# Reading a minibinder's interface with RsfS

A tryptophan sits on one strand of ribosomal silencing factor RsfS from Bacteroidales, offering a broad aromatic ring to a binding partner. This protein, or possibly one domain of it, is our target, and the binder is a helical miniprotein of 94 residues.

Target: MVVKKIENKLSQIMVEIAIKGMQDKKAKDITTIDLRNVEGSLFDYYVICTGNSPSHVDTISEAVDLEIKKSTGINPKKVEGLQNCQWVLLDYFDVIVHVMLEETRDFYKIEQMWKDAPQKHLENIE

Starting binder: GKKEEFYKHLKENSDGFGLKKVGNLEKLIKVLVEIAKKAKNRKEREEAVAEYAKNLGLSRSQVAKLMVFAFGIYQNKDLLGDDDKEFFEFLKEQ

Computed backbone of the complex, before any changes:
């Protein structure tokens, strides 16, 4: 119980830090999905955003990585997709960060996959 | 068309994500197509994908990507023909 409560608090903090990294690099359409009450889920949170080019996706991904490392000392367990930056996934165990091109995000419709889970859609920062 | 755009997305993202642990791309796509055709709902699809990924020793991040791939195939299952051969021949030509 106590250990799980501490882990939930860290995951929520990591979500907020990921959002900060995304906003600092002007990522669009930042969305969080709370998977904690989804039966069979392996993860607690998705944090999703859109970059407007592969180089922007790369920049956002780097900013999230650096911000979480600076704030928590935690490195991602795995990073996928850096080769072409159409869809980068940063795996923080309970928190999965998705940085995607708009067309890739529209194609896979991750939000619709989890439409029954609580979601937050943040306003873009100009 | 839409079918060709769908196959292009699968190939480009599969190459970029290091999904080599699933063997070859044709095998991965064949399994995901079967899951998409047989699963009646999201829960069945997610369970089947998770079981497949576990049998291959995939990481949690790769399971997350595999589930997104399976959902993408499910959303586009009407674009697949009655015979998966057309889909696999398209991939071979890429």
């Amino acid at each position: 119980m106590v250990v799980k409560k501490i882990e939930n608090k860290l995951s929520q903090i990591m979500v907020e830090i990921a959002i900060k990294g995304m906003q600092d690099k002007k990522a669009k359409d930042i969305t969080t999905i709370d998977l904690r009450n989804v039966e069979g889920s392996l993860f607690d949170y998705y944090v999703i955003c859109t970059g407007n080019s592969p180089s922007h996706v790369d920049t956002i991904s780097e900013a999230v990585d650096l911000e979480i490392k600076k704030s928590t000392g935690i490195n991602p367990k795995k990073v996928e997709g850096l080769q072409n930056c159409q869809w980068v996934l940063l795996d923080y165990f309970d928190v999965i960060v998705h940085v995607m091109l708009e067309e890739t995000r529209d194609f896979y419709k991750i939000e619709q996959m989890w439409k029954d889970a609580p979601q937050k859609h943040l306003e873009n920062i100009e | 068309g839409k079918k060709e755009e769908f196959y292009k997305h699968l190939k480009e993202n599969s190459d970029g994500f290091g999904l080599k642990k699933v063997g070859n791309l044709e095998k991965l796509i064949k399994v995901l197509v079967e899951i998409a055709k047989k699963a009646k709902n999201r829960k069945e699809r997610e369970e089947a994908v998770a079981e497949y990924a576990k049998n291959l020793g995939l990481s949690r991040s790769q399971v997350a990507k595999l589930m997104v791939f399976a959902f993408g195939i499910y959303q586009n299952k009407d674009l697949l023909g009655d015979d998966d051969k057309e889909f696999f021949e398209f991939l071979k030509e890429q």

Every structure and every effect on binding here comes from computational prediction, not measurement. Each trial makes swaps in the parent sequence, the best design so far. Residues belong to the binder unless marked as the target's.

## Trial 1

Q: Is the binder predicted to bind better with Phe17 to Arg and Lys65 to Met?

A: No, worse, and its placement becomes uncertain. In the parent sequence, Phe17 (helix 1) and Lys65 (helix 4) both rest on target Trp87, and Lys65 hydrogen-bonds to its backbone. Methionine's side chain cannot donate that bond, though either swap could be responsible.

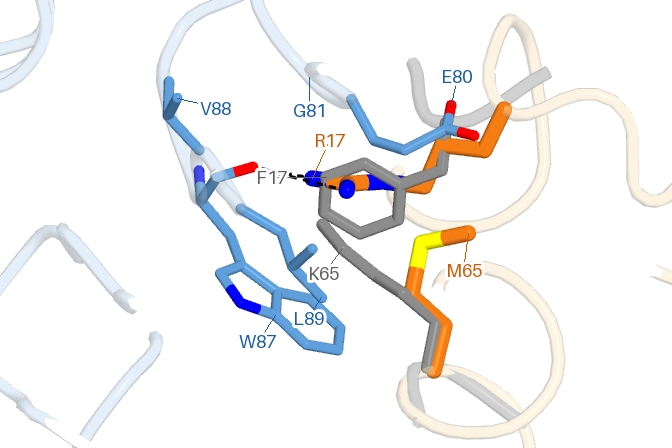
Phe17 to Arg and Lys65 to Met near target Glu80, Trp87 and Leu89, with old side chains gray, new ones orange and target residues blue. Each close-up shows one of several predicted models, with close polar atoms joined by dashes; a bond that most other predictions lack is treated as absent in the text.

## Trial 2

Q: Does the variant with Arg42 to Ser and Gly72 to Ala lose predicted affinity?

A: No, it gains, and both swaps are kept. On helix 3, Arg42 only grazes target Trp114, and serine makes no lasting contact. On helix 4, Ala72 adds a methyl against target Tyr108, which also gains a hydrogen bond from Asn13. Alanine's packing and helix preference may help.

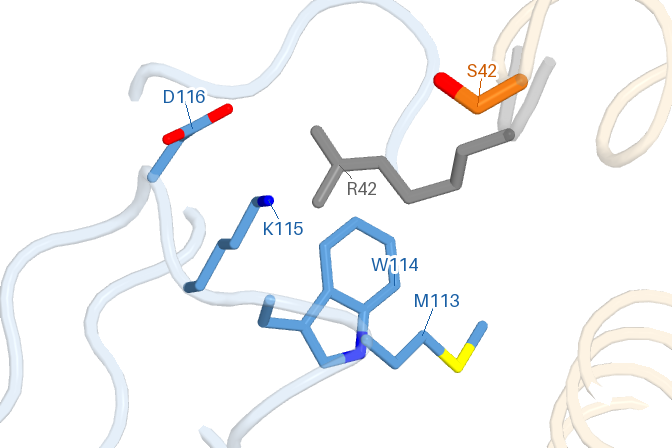
Arg42 to Ser near target Met113 and Trp114.

## Trial 3

Q: Is predicted binding increased, decreased or unchanged by Asn13 to Ser and Phe17 to Met?

A: Decreased. Ser13 keeps the hydrogen bond to target Tyr108 but no longer reaches target Trp87, which Met17 still touches. Thinner coverage of that ring may matter, as may Arg60 losing its bond to the backbone of target Leu42.

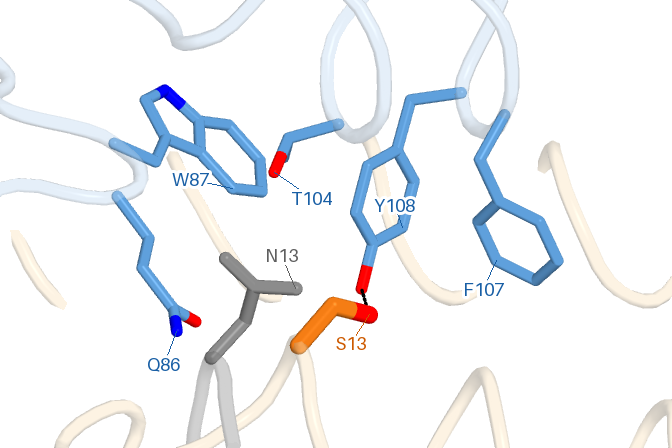
Asn13 to Ser near target Trp87 and Tyr108.

## Trial 4

Q: Is the variant with Gly16 to Ala and Val68 to Ala expected to bind worse?

A: No, better, and both swaps enter the parent sequence. Position 16 skims target Glu80 before and after. Ala68, on helix 4, lets go of target Ile110 but stays against target Trp87 and Tyr108, while His9 gains a hydrogen bond to that tyrosine. The smaller side chain may let the helices settle closer.

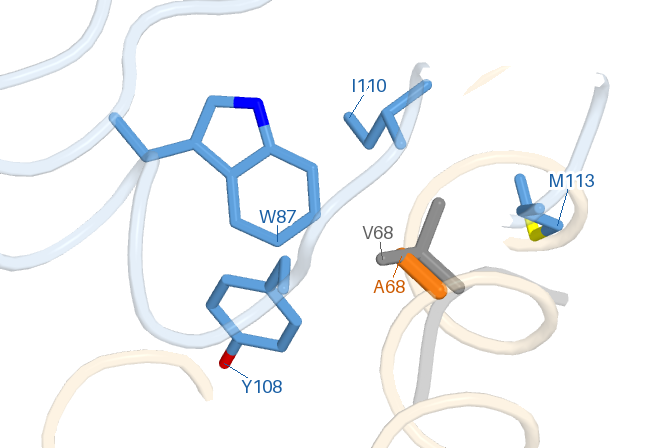
Val68 to Ala near target Trp87, Tyr108 and Ile110.

## Trial 5

Q: Do Lys43 to Tyr and Arg60 to Phe improve predicted binding?

A: No, it is much worse. Tyr43, on helix 3, reduces a salt bridge with target Glu39 to simple contact. Phe60, on helix 4, still touches target Phe43 but cannot make arginine's hydrogen bonds to the backbone of target Leu42 and Phe93. Either polar loss could be costly.

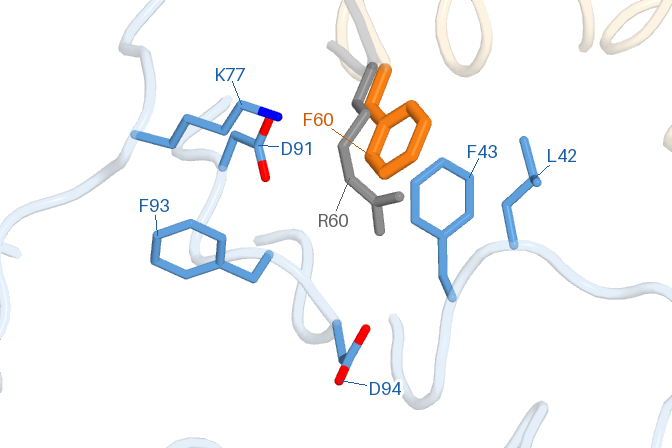
Arg60 to Phe near target Leu42, Phe43 and Phe93.

## Trial 6

Q: Is predicted affinity lost with Glu46 to Trp and Phe71 to Val?

A: Yes, a great deal. Glu46 only brushes target Trp114, whereas Trp46 spreads over it and target Gly40, Ser41 and Phe43. On helix 4, Val71 keeps target Met113 but loses phenylalanine's reach to target Lys109 and Gln112. Crowding at 46 or a gap at 71 could explain the drop.

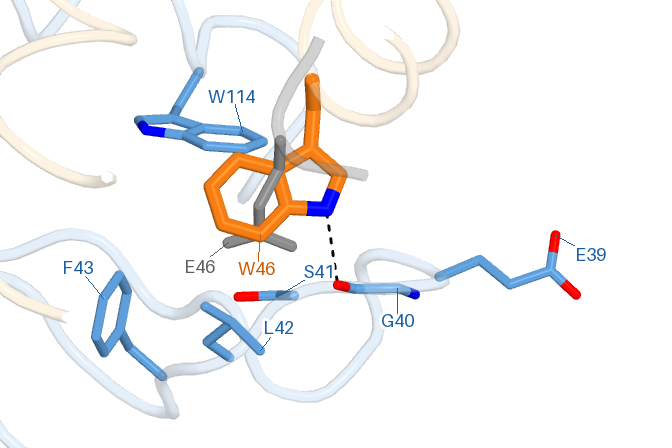
Glu46 to Trp near target Gly40, Ser41, Phe43 and Trp114.

## Trial 7

Q: Do Arg60 to Ile and Ala64 to Leu raise, lower or preserve predicted binding?

A: They lower it sharply. Like phenylalanine, Ile60 forfeits the backbone hydrogen bonds. Leu64 adds target Leu89 to its contact with target Phe43, but neighbouring Val63 and Met67 lose contacts, so its bulk may prop helix 4 away.

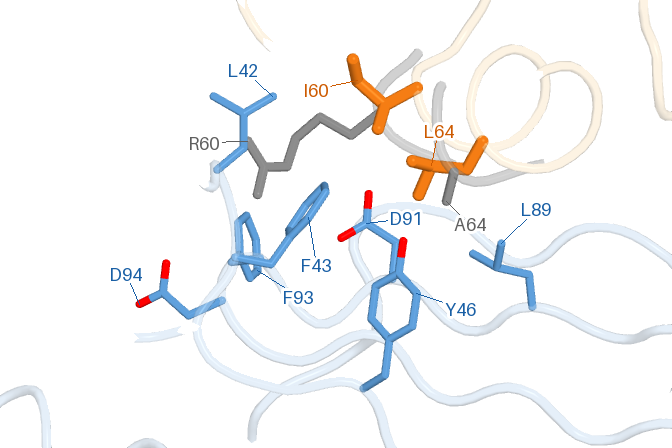
Arg60 to Ile and Ala64 to Leu near target Leu42, Phe43, Leu89 and Phe93.

## Trial 8

Q: Is the variant with Ala64 to Asn and Phe71 to Val predicted to bind worse?

A: Yes, far worse, with no dependable bound arrangement. Asparagine puts a polar amide where alanine meets target Phe43, and valine again removes the ring at 71. Both plausibly hurt, but their effects cannot be separated.

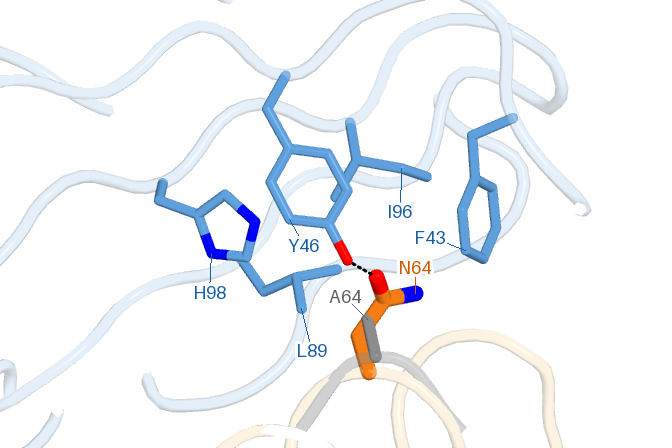
Ala64 to Asn near target Phe43, Tyr46 and Leu89.

## Trial 9

Q: Is the binder expected to bind better with Glu46 to Ala and Arg60 to Lys?

A: Yes, better, and both swaps are carried forward. Ala46 nestles against target Trp114, which glutamate hardly reaches. Lys60 preserves the backbone hydrogen bonds to target Leu42 and Phe93, and now lies along target Leu42 and Phe43. Position 60 seems to suit a long, positive hydrogen-bond donor.

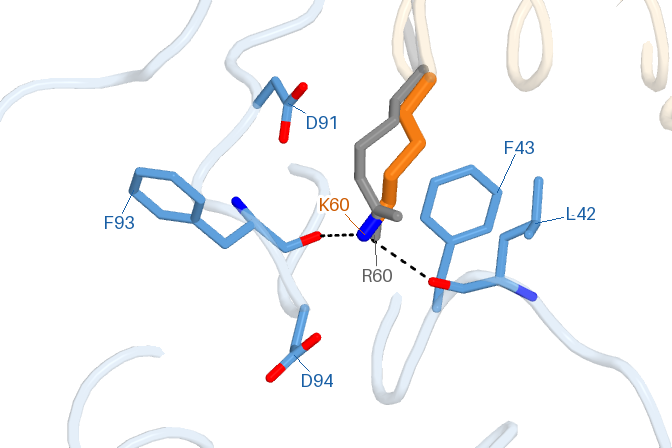
Arg60 to Lys near target Leu42, Phe43 and Phe93.

## Trial 10

Q: Does the Glu47 to Lys variant lose predicted affinity?

A: No, it gains, and becomes the parent sequence. Glu47, on helix 3, sits at the edge of target Glu39. Lysine forms no stable contact, so relief of repulsion between like charges is a likely explanation. Lys43 also picks up target Val38.

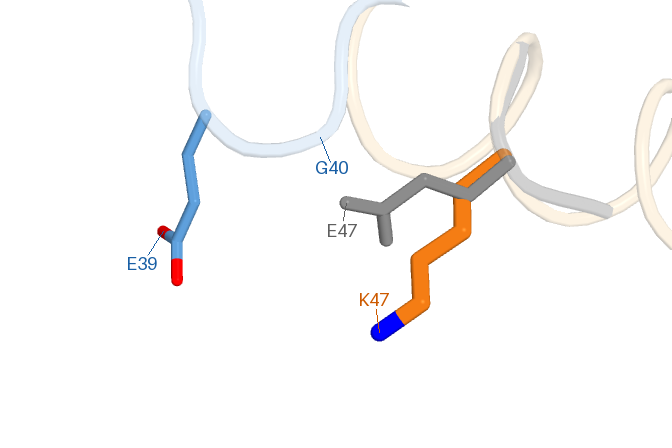
Glu47 to Lys near target Glu39 and Gly40.

## Trial 11

Q: Is predicted binding increased, decreased or unchanged by Arg45 to Phe?

A: Greatly decreased. Neither side chain holds the target, yet Ser42, which by now touches target Met113 and hydrogen-bonds to its backbone, loses that grip. Lys43 leaves target Val38. Helix 3 may shift, and a new salt bridge from Lys47 to target Glu39 does not compensate.

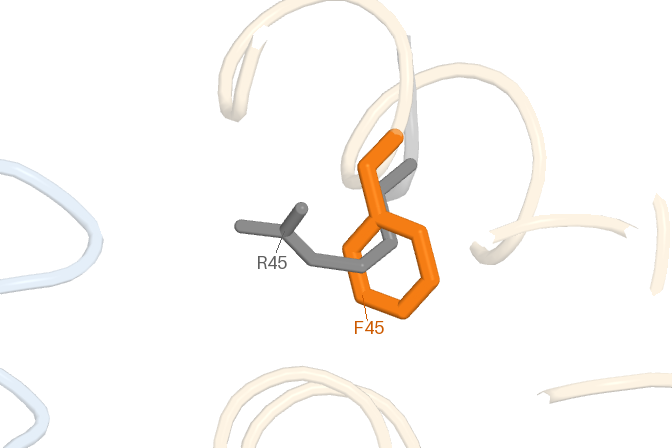
Arg45 to Phe, with no target residue near enough to draw.

## Trial 12

Q: Is the variant with His9 to Ser and Phe17 to Glu expected to bind worse?

A: Yes, worse. On helix 1, Ser9 still touches target Phe107 and hydrogen-bonds to target Tyr108, but lacks histidine's packing against the tyrosine. Glu17 trades a faint touch on that ring for a salt bridge with target Lys78. Lost ring packing may outweigh the new charge pair.

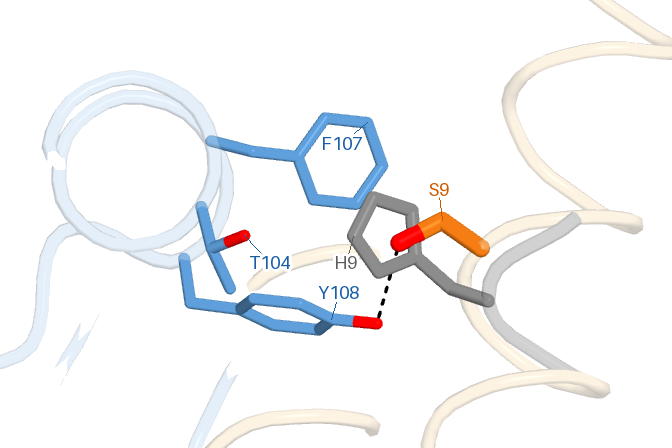
His9 to Ser near target Phe107 and Tyr108.

## Trial 13

Q: Is predicted binding better with Asn13 to Asp and Lys43 to Ser?

A: No, worse. Asp13 gains a hydrogen bond to target Tyr108 while His9 loses its own, perhaps through competition. Ser43 exchanges packing on target Val38 for a bond to the backbone of target Glu39, and removes a positive charge beside that acid.

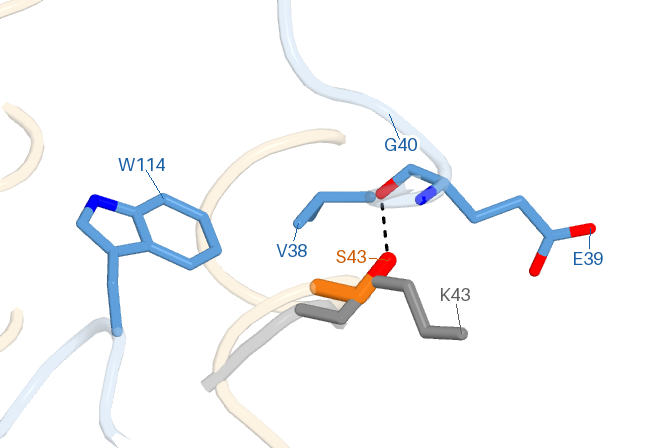
Lys43 to Ser near target Val38 and Glu39.

## Trial 14

Q: Do His9 to Lys and Lys85 to Asp cost predicted affinity?

A: Yes, heavily. Lys9 forms a salt bridge with target Glu103 but gives up both packing and hydrogen bonding with target Tyr108. Position 85, on helix 5, stays off the target, making His9 the likelier loss, though this is not isolated.

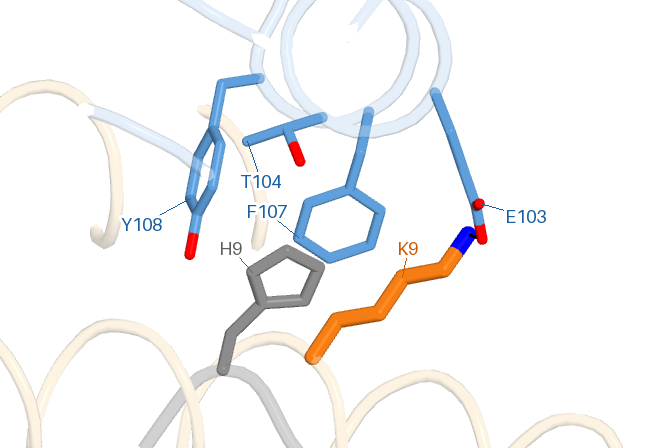
His9 to Lys near target Glu103, Phe107 and Tyr108.

## Trial 15

Q: Does Gln62 to Asn raise, lower or preserve predicted binding?

A: It lowers it sharply. Gln62, on helix 4, only skims target Glu80. Asparagine skims target Lys78 too, while Ser61 loses that lysine. These small changes do not explain so large a drop, though asparagine's weaker helix preference might contribute.

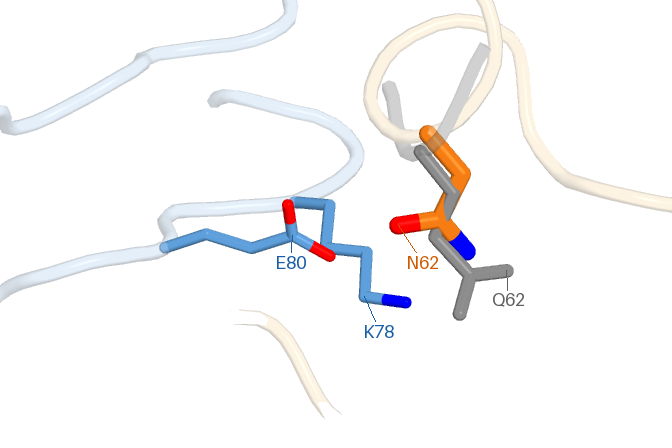
Gln62 to Asn near target Lys78 and Glu80.

## Trial 16

Q: Is the variant with Phe17 to Leu and Lys37 to Leu predicted to bind worse?

A: Yes, worse. Leu17 loses a slight touch on target Tyr108, and position 37, on helix 2, remains away from the target. Ser61 and Lys65 lose target Asp91 and Glu80 respectively, suggesting an indirect effect on helix 4.

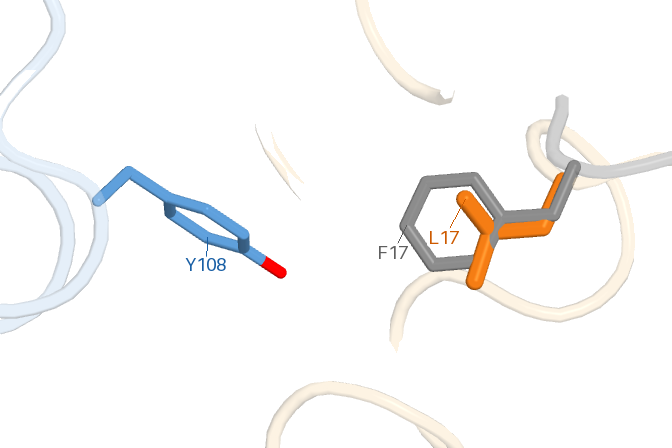
Phe17 to Leu near target Tyr108.

## Trial 17

Q: Is the binder expected to bind better with His9 to Lys and Arg45 to Phe?

A: No, much worse. Lys9 again trades target Tyr108 for target Glu103, although Asn13 takes up the tyrosine. Ser42 again releases target Met113. Phe45 alone causes a large predicted drop, so the share due to Lys9 is unclear.

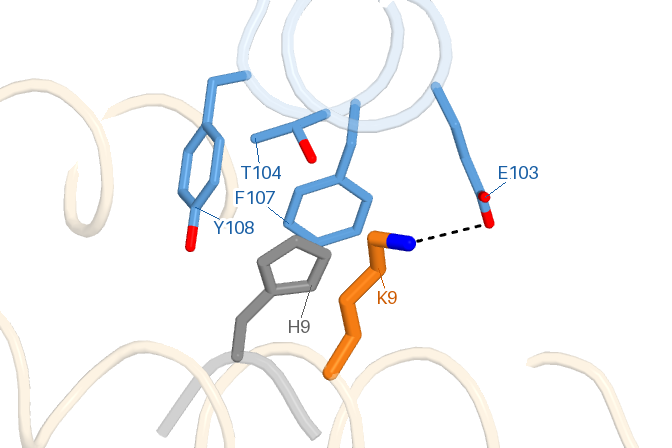
His9 to Lys near target Glu103, Phe107 and Tyr108.

## What the predictions favor

The best design comes from trial 10 and combines Arg42 to Ser, Gly72 to Ala, Gly16 to Ala, Val68 to Ala, Glu46 to Ala, Arg60 to Lys and Glu47 to Lys. It is predicted to bind far better than the start, with a confidently modelled interface.

Final binder: GKKEEFYKHLKENSDAFGLKKVGNLEKLIKVLVEIAKKAKNSKERAKAVAEYAKNLGLSKSQVAKLMAFAFAIYQNKDLLGDDDKEFFEFLKEQ

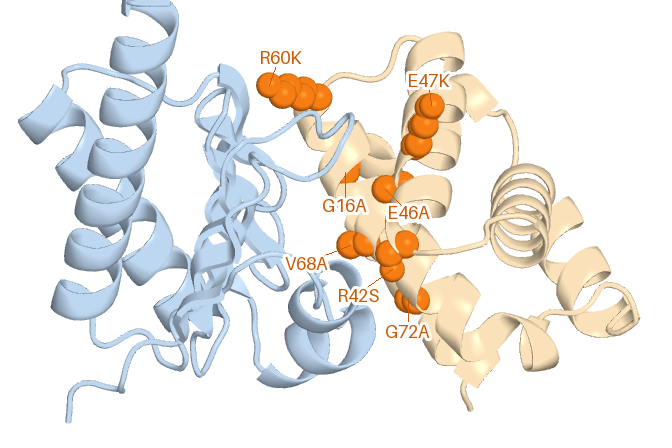
The final complex, with the target pale blue, the binder pale orange and side chains that differ from the start as orange spheres.

Helix 4 carries most of the interface. The predictions favor alanine at 64, 68 and 72, against target Phe43, Trp87, Tyr108 and Phe107, and a large ring at 71 across target Lys109, Gln112 and Met113. They favor long donors at 60 and 65: Lys60 bonds to the backbone of target Leu42 and Phe93 and pairs with target Asp94, while Lys65 bonds to the backbone of target Trp87.

On the flanks, they favor His9 against target Phe107 and Tyr108, Ser42 at target Met113, Ala46 at target Trp114, and lysines at 43 and 47 near target Glu39. Most of these preferences come from paired swaps and remain tentative.

The predictions argue against hydrophobic residues at 60, bulk at 46 or 64, valine at 71, and trading ring contacts for salt bridges. Single swaps warn most directly against Phe45 and Asn62, even though those positions have little or no contact with the target.